How does a binder grip a surface where greasy side chains sit among charged ones, next to a proline and glycine loop that offers little but backbone? This site, on a GreA/GreB transcription elongation factor C-terminal domain-containing protein from Flavobacteriales, poses that problem to a nanobody.

Target sequence: MKNLKPIILLSEYQELRDLIKRNPNESKQLSEELDRAIVIKEEELNKKIIRVGSEVEFEVVKTKTKMKIQLVLPEESNLKAQKVSIFAPLGTALIGFSENDEVEWDMPGGKMLLKILKVSNEHLEI

Starting nanobody: QVQLVESGGGSVQAGGSLRLSCAASGKTYSISAMGWFRQAPGKEREGVAALEVYLGIPYYADSVKGRFTVSLDNAKNTVYLQMNSLKPEDTALYYCAAGTGGSGGWGSLSSYYYWGQGTQVTVSA

Predicted complex (target, then binder):
Amino acid sequence: MKNLKPIILLSEYQELRDLIKRNPNESKQLSEELDRAIVIKEEELNKKIIRVGSEVEFEVVKTKTKMKIQLVLPEESNLKAQKVSIFAPLGTALIGFSENDEVEWDMPGGKMLLKILKVSNEHLEI
Amino acid sequence: QVQLVESGGGSVQAGGSLRLSCAASGKTYSISAMGWFRQAPGKEREGVAALEVYLGIPYYADSVKGRFTVSLDNAKNTVYLQMNSLKPEDTALYYCAAGTGGSGGWGSLSSYYYWGQGTQVTVSA
């Protein structure tokens, strides 16, 4: 059950909506997630919130498998470099959540629970 | 707008091996699973194998476990199906598919939005 709502900075929410409008077939899951998002102003931004560009370490709760990825815009996606598009189900599951949150990722084998271990945003301008 | 092109089909005697390839092109960034389905004459299309692309987790139908291996070459956006110890009942048209793989399970047709044209595999006794 997804009780948590993603938290998205207003300016980035607007940019993501523009991106969704230009890519409607590829962004359905992201659009649904943004429909439920809490939109905040920069003054309310916590540096542990996952945003485009964030480096995220997480654990698959069931298997204890750990991964580290960077959340990126679709055209920057690179599986070898662990750069995950916000349009991918994994990217959509992470955006707007924070360290210690548990989120659902919709996998071929079923829904997986992820524990967000670390978010690094120090390379981002805000 | 993902395009999938299969190759590697053919005829082989029972006990033989084939390797299928599926090259993906286009806007692949929304894809989190790639898989193989097959359809024999008079039968419904069924899931054979699938791969979740970020963790590399494979899924197999019980009928092919231990004989088939699915793998991904990230640099080429190409998924492979290595088919060993082939049996006549493996004869079918094999389709590559791509999508999220989540809704309805890995072998559900509804979890895959893009499909190739198919490549024939024929296994003679």

The structures and binding effects below are a prediction model's presumably sensible estimates, and none has been measured.

At the start, binder Y29 in CDR1 hydrogen-bonds to target N23. In CDR2, Y54 lies against target L79, V84, A88, L90 and W105, while in CDR3, T100 meets target P89 and W106 meets target P108. This design is the current lead until a candidate outranks it. Mutations always refer to the binder.

What does G101Y do in CDR3?

Prediction: Computed binding goes down. Binder G101 only grazes target M107 and P108, and with tyrosine there the nanobody cannot be placed reliably. The loop may need glycine's small size or flexibility.

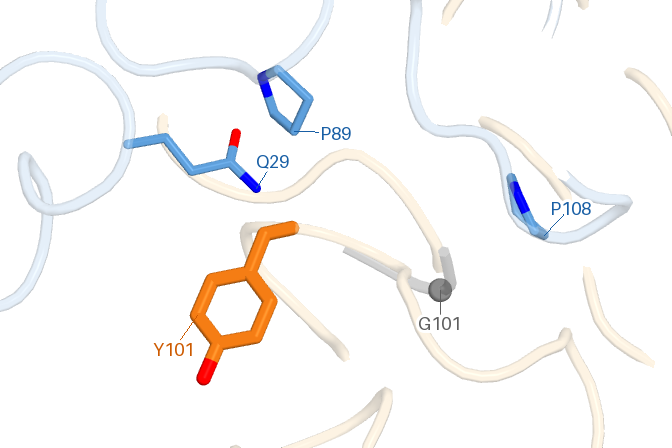
G101Y overlaid on the earlier pose, with the old side chain gray, the new one orange, and target Q29, P89 and P108 blue. In every panel, a dashed line is a polar contact in that particular model; the text counts only contacts that most of the models share.

How does T100K compare with the current lead?

Prediction: It is tolerated, but is not adopted. Lysine rests on target P89 as threonine does, plausibly through its hydrocarbon stem. Binder A33 gains contact with target P108, while binder Y29 loses its bond to target N23 and binder S30 leaves target E26.

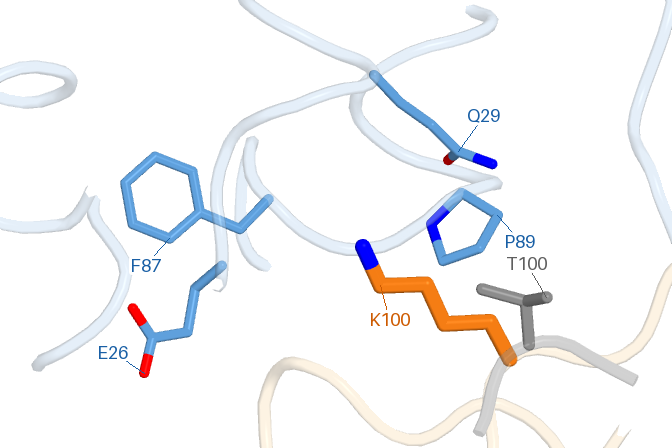
T100K beside target E26, Q29, F87 and P89.

What follows from Y59M+G102F+S103A?

Prediction: The candidate ranks lower. Binder Y59 lies against target P108 and G109 and hydrogen-bonds to the G109 backbone, which methionine's side chain cannot do. Binder G102 and S103 only skim the target. With no dependable new pose, the responsible mutation is unknown.

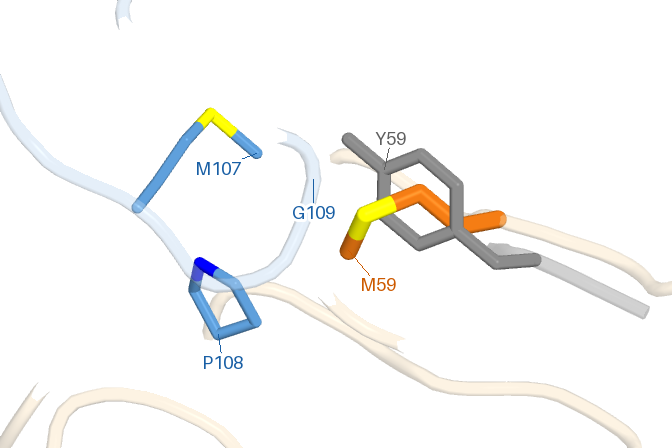
Y59M with target M107, P108 and G109.

What happens with G105T?

Prediction: Computed binding goes up, and this candidate becomes the current lead. Where glycine hardly reaches target P108, threonine forms a backbone-to-backbone hydrogen bond with it. Binder G104 gains similar bonds to target M107 and P108, and binder S103 settles against target D106. Since the new bonds use main-chain atoms, the branched threonine probably helps by shaping the loop.

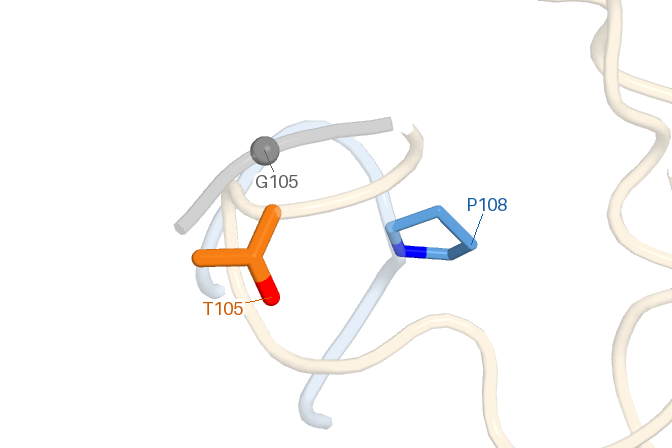
G105T next to target P108.

Where does S103G+G104S rank?

Prediction: It ranks far lower. In the current lead, binder S103 hydrogen-bonds to target D106, and binder G104 pairs with the backbone of target M107 and P108. The swap may disrupt both interactions, though no trustworthy pose shows it.

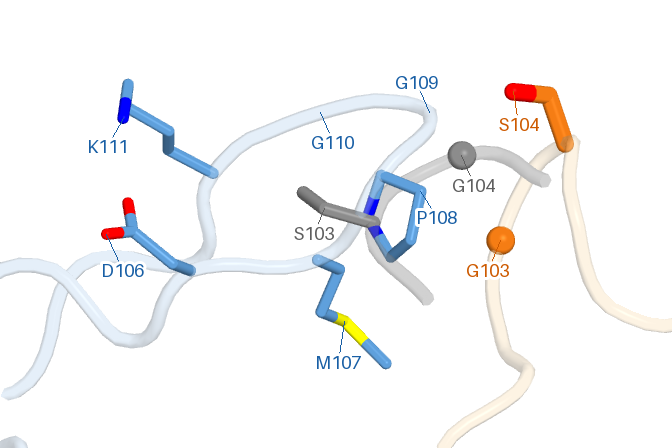
S103G+G104S with the target stretch from D106 to K111.

What does G104S do alone?

Prediction: It is damaging, though less so than the pair. Serine loses the backbone bonds to target M107 and P108 and merely brushes target G109 and G110. The bonds from binder S103 to target D106 and binder T105 to target P108 also disappear. In this pose, glycine seems to allow a loop shape that serves its neighbours too.

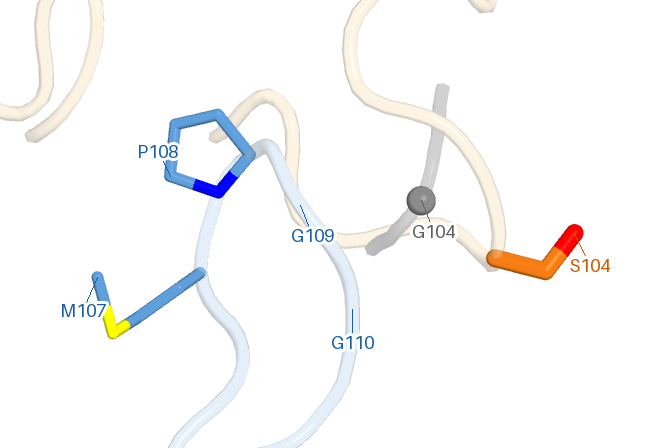
G104S near target M107, P108, G109 and G110.

How does V53N+S103I fare?

Prediction: Computed binding drops sharply. Asparagine puts a polar amide where binder V53 touches the nonpolar target L79, and isoleucine removes the hydroxyl of binder S103, a hydrogen-bond partner of target D106. Either could matter, and the new pose is too uncertain to interpret.

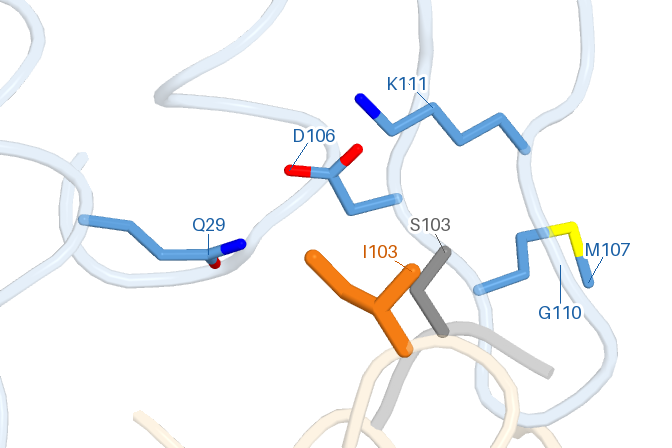
S103I with target Q29, D106, M107, G110 and K111.

What is the effect of G104S+T105G+G107L?

Prediction: The combination is severely damaging. Binder positions 104 and 105 lose their backbone bonds to the target loop, and binder L107 finds no lasting partner. Binder W106 gains contacts with target M107 and P108, but binder E52 and Y59 come away from that proline. Undoing G105T while replacing G104 probably dismantles the backbone pairing.

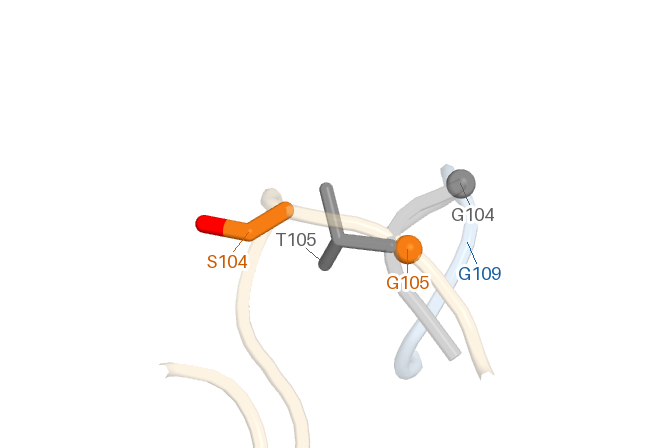
G104S+T105G near target G109, with the old binder overlaid on the new pose.

What does Y29A change in CDR1?

Prediction: Computed binding holds about level, and the current lead stays. Alanine gives up the bond to target N23 and contact with target F87, but still touches target P74 and bonds through its backbone to target S85. Binder Y54 also picks up target M67. These gains may offset the missing ring.

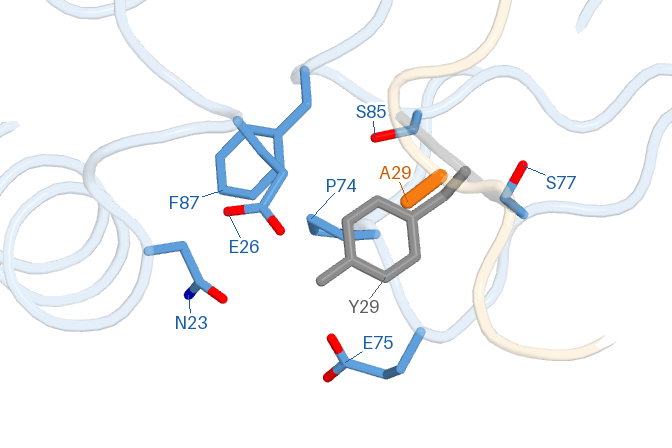
Y29A among target N23, P74, S85 and F87.

How does S30L+L55F+G104S compare?

Prediction: It ranks higher, and all three mutations enter the current lead. Binder L30 keeps serine's contact with target E26 and adds F87. Binder F55 keeps leucine's contacts with target M67 and W105 and adds I69, Q82 and L90. Binder S104 loses glycine's backbone bonds and only skims target D106. The pose shifts, with binder Y29 now bonding to target E75 instead of N23.

Because G104S alone is predicted to be damaging, the gain probably comes from larger nonpolar side chains covering more greasy surface. The shares of S30L and L55F cannot be separated.

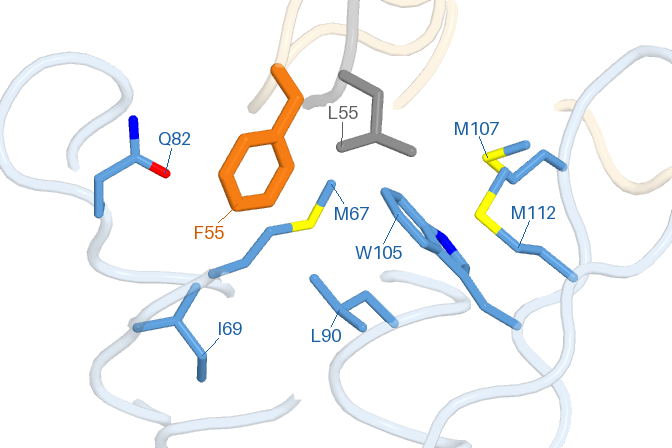
L55F among target M67, I69, Q82, L90 and W105.

What comes of T100S+S108P?

Prediction: The pair is advantageous and is carried forward. Binder S100 retains the contact with target P89, while binder position 108 has no persistent contact as either serine or proline. The backbone of binder Y54 gains a bond to target Q82, but hydrogen bonds from binder S103 to target D106 and binder Y113 to target N25 are lost. The contacts do not clearly explain the gain, though proline may stiffen CDR3.

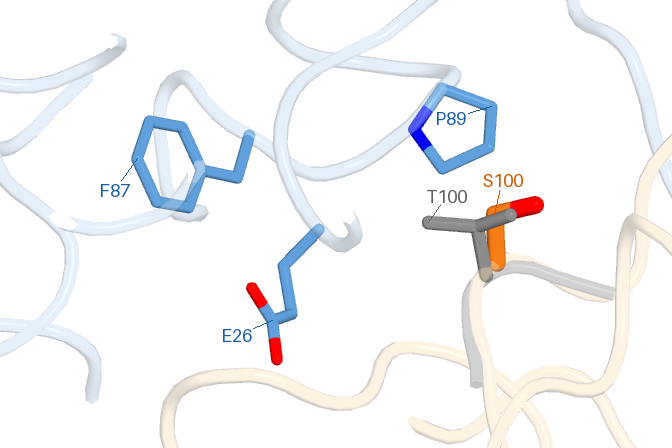
T100S with target E26, F87 and P89.

Does G56D+W106F alter the ranking?

Prediction: It ranks about the same and is not kept. Neither glycine nor aspartate at binder position 56 engages the target steadily. Binder W106 has no stable contact in the current lead, whereas F106 makes a main-chain bond with target P108, without evident net benefit.

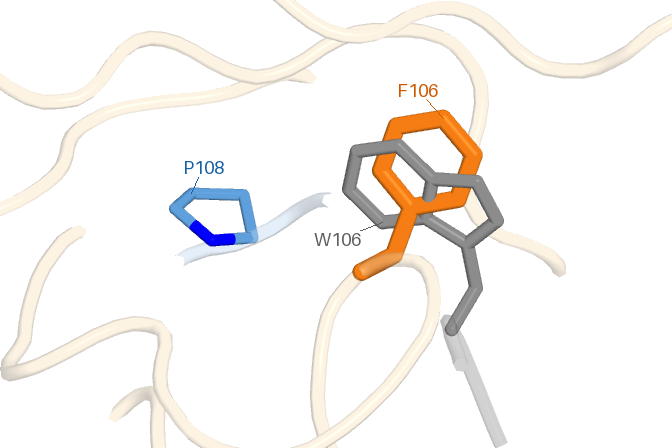
W106F beside target P108.

What happens with G99L?

Prediction: Computed binding goes down. Glycine has no lasting contact here, and leucine only grazes target P89. Binder S100 leaves that proline, binder S103 loses its remaining backbone bond to target D106, and binder Y113 leaves target E26. New contacts with target S77 and G110 apparently fail to compensate for a displaced CDR3.

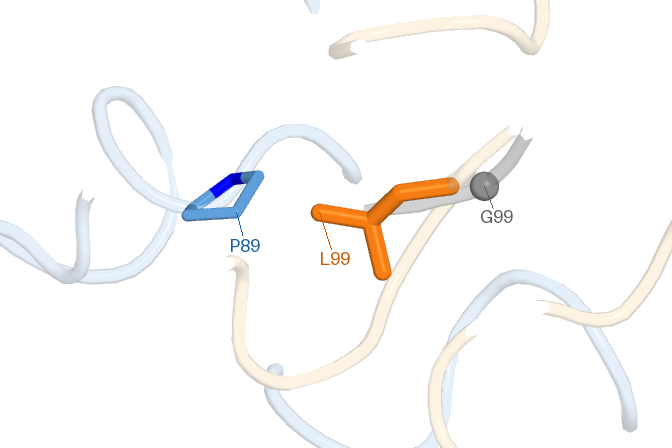
G99L beside target P89.

Where does A50L+E52Y+Y114K rank?

Prediction: It ranks far lower. In the current lead, binder A50 touches target P108, binder E52 lies against target W105, and binder Y114 hydrogen-bonds to target E26. The larger CDR2 residues may crowd the target loop, and lysine may not replace tyrosine despite its complementary charge. No reliable pose is available to check either idea.

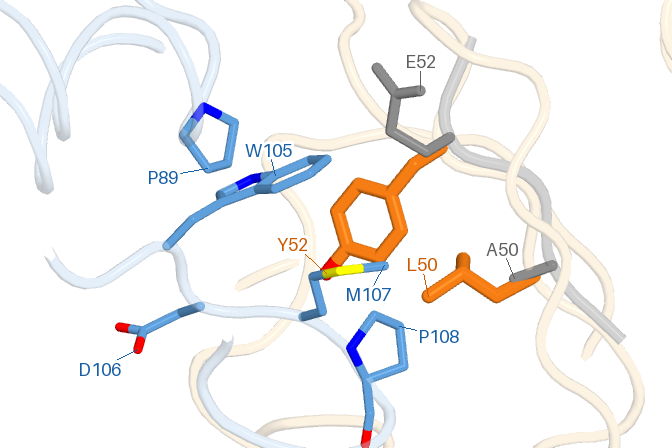
A50L+E52Y with target P89, W105, D106, M107 and P108.

How does G101D fare?

Prediction: It is strongly damaging. Glycine's light touch on target M107 and P108 disappears, and aspartate finds no steady partner. Binder Y113 regains its bond to target N25, but binder S100 loses target P89 and binder S103 loses its backbone bond to target D106. Since tyrosine also ranks lower here, loop geometry is a likelier common cause than charge.

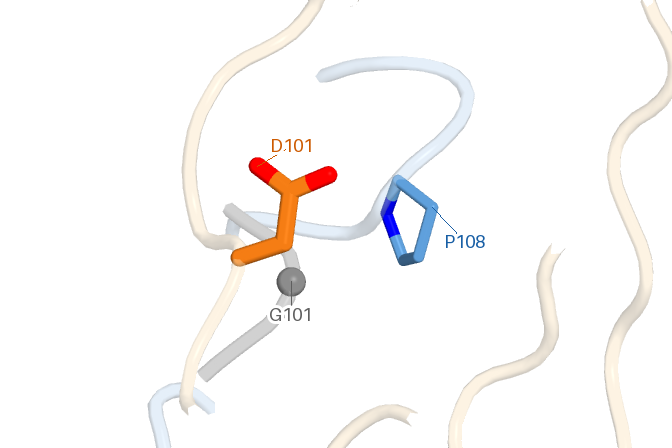
G101D near target P108.

What is the effect of Y29F+Y59W?

Prediction: The pair is tolerated, leaving the current lead unchanged. Binder F29 still rests on target P74 and E75 but lacks the hydroxyl to bond with E75. Binder W59 covers target P108 and G109 as tyrosine does, and binder S103 gains a bond to target D106. Preserved packing may be enough at these positions.

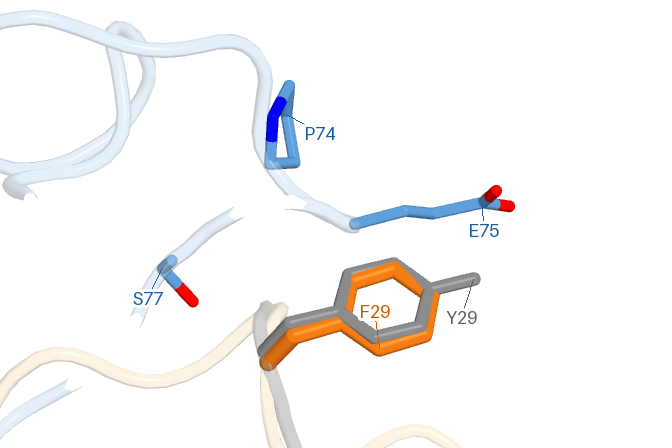
Y29F with target P74, E75 and S77.

What follows from G101F+G102N+S103V?

Prediction: Computed binding falls steeply. Replacing glycines that only brush the surface, binder F101 meets target P108 and binder N102 meets target Q29. However, binder V103 loses the backbone bond to target D106. CDR3 gains other contacts, but in CDR2, A50 leaves target P108, Y54 loses its bond to target Q82, and F55 leaves target I69. The remodelled CDR3 seems to unseat its neighbouring loop.

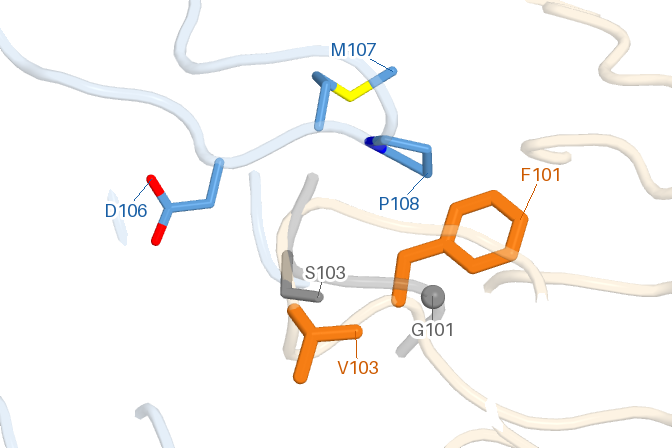
G101F+S103V with target D106, M107 and P108.

The best design overall carries S30L+L55F+T100S+G104S+G105T+S108P. It ranks far higher than the start, and its interface is modelled with confidence.

Final sequence: QVQLVESGGGSVQAGGSLRLSCAASGKTYLISAMGWFRQAPGKEREGVAALEVYFGIPYYADSVKGRFTVSLDNAKNTVYLQMNSLKPEDTALYYCAAGSGGSSTWGPLSSYYYWGQGTQVTVSA

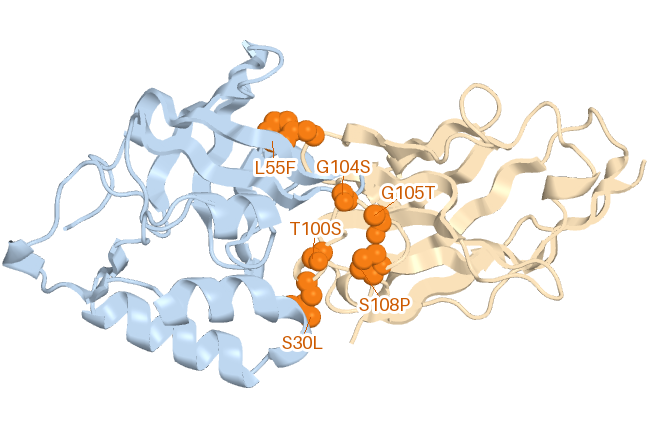
The final complex, with the target pale blue, the binder pale orange and the mutated side chains as orange spheres.

The predictions favor a binder that covers the target's nonpolar surface with CDR2 aromatics: Y54 on target L79, V84 and A88, and F55 on target M67, I69, L90 and W105. Aliphatic side chains extend this cover, with binder V53 on target L79 and binder L30 on target F87. Target P108 is met by the binder's small A50 and a ring at position 59, either tyrosine or tryptophan. Binder Y114 supplies a hydrogen bond to target E26, while binder position 29 is permissive.

In CDR3, the predictions favor small residues and a suitable backbone shape: glycine at 99 and 101, serine at 103 beside target D106, and threonine at 105, with S100 and P108 of the binder favored as a pair. They argue against bulk or charge in place of those glycines, and against G104S on its own. They also caution against enlarging binder positions 50 and 52 or making 53 polar, although those mutations appear only in combinations.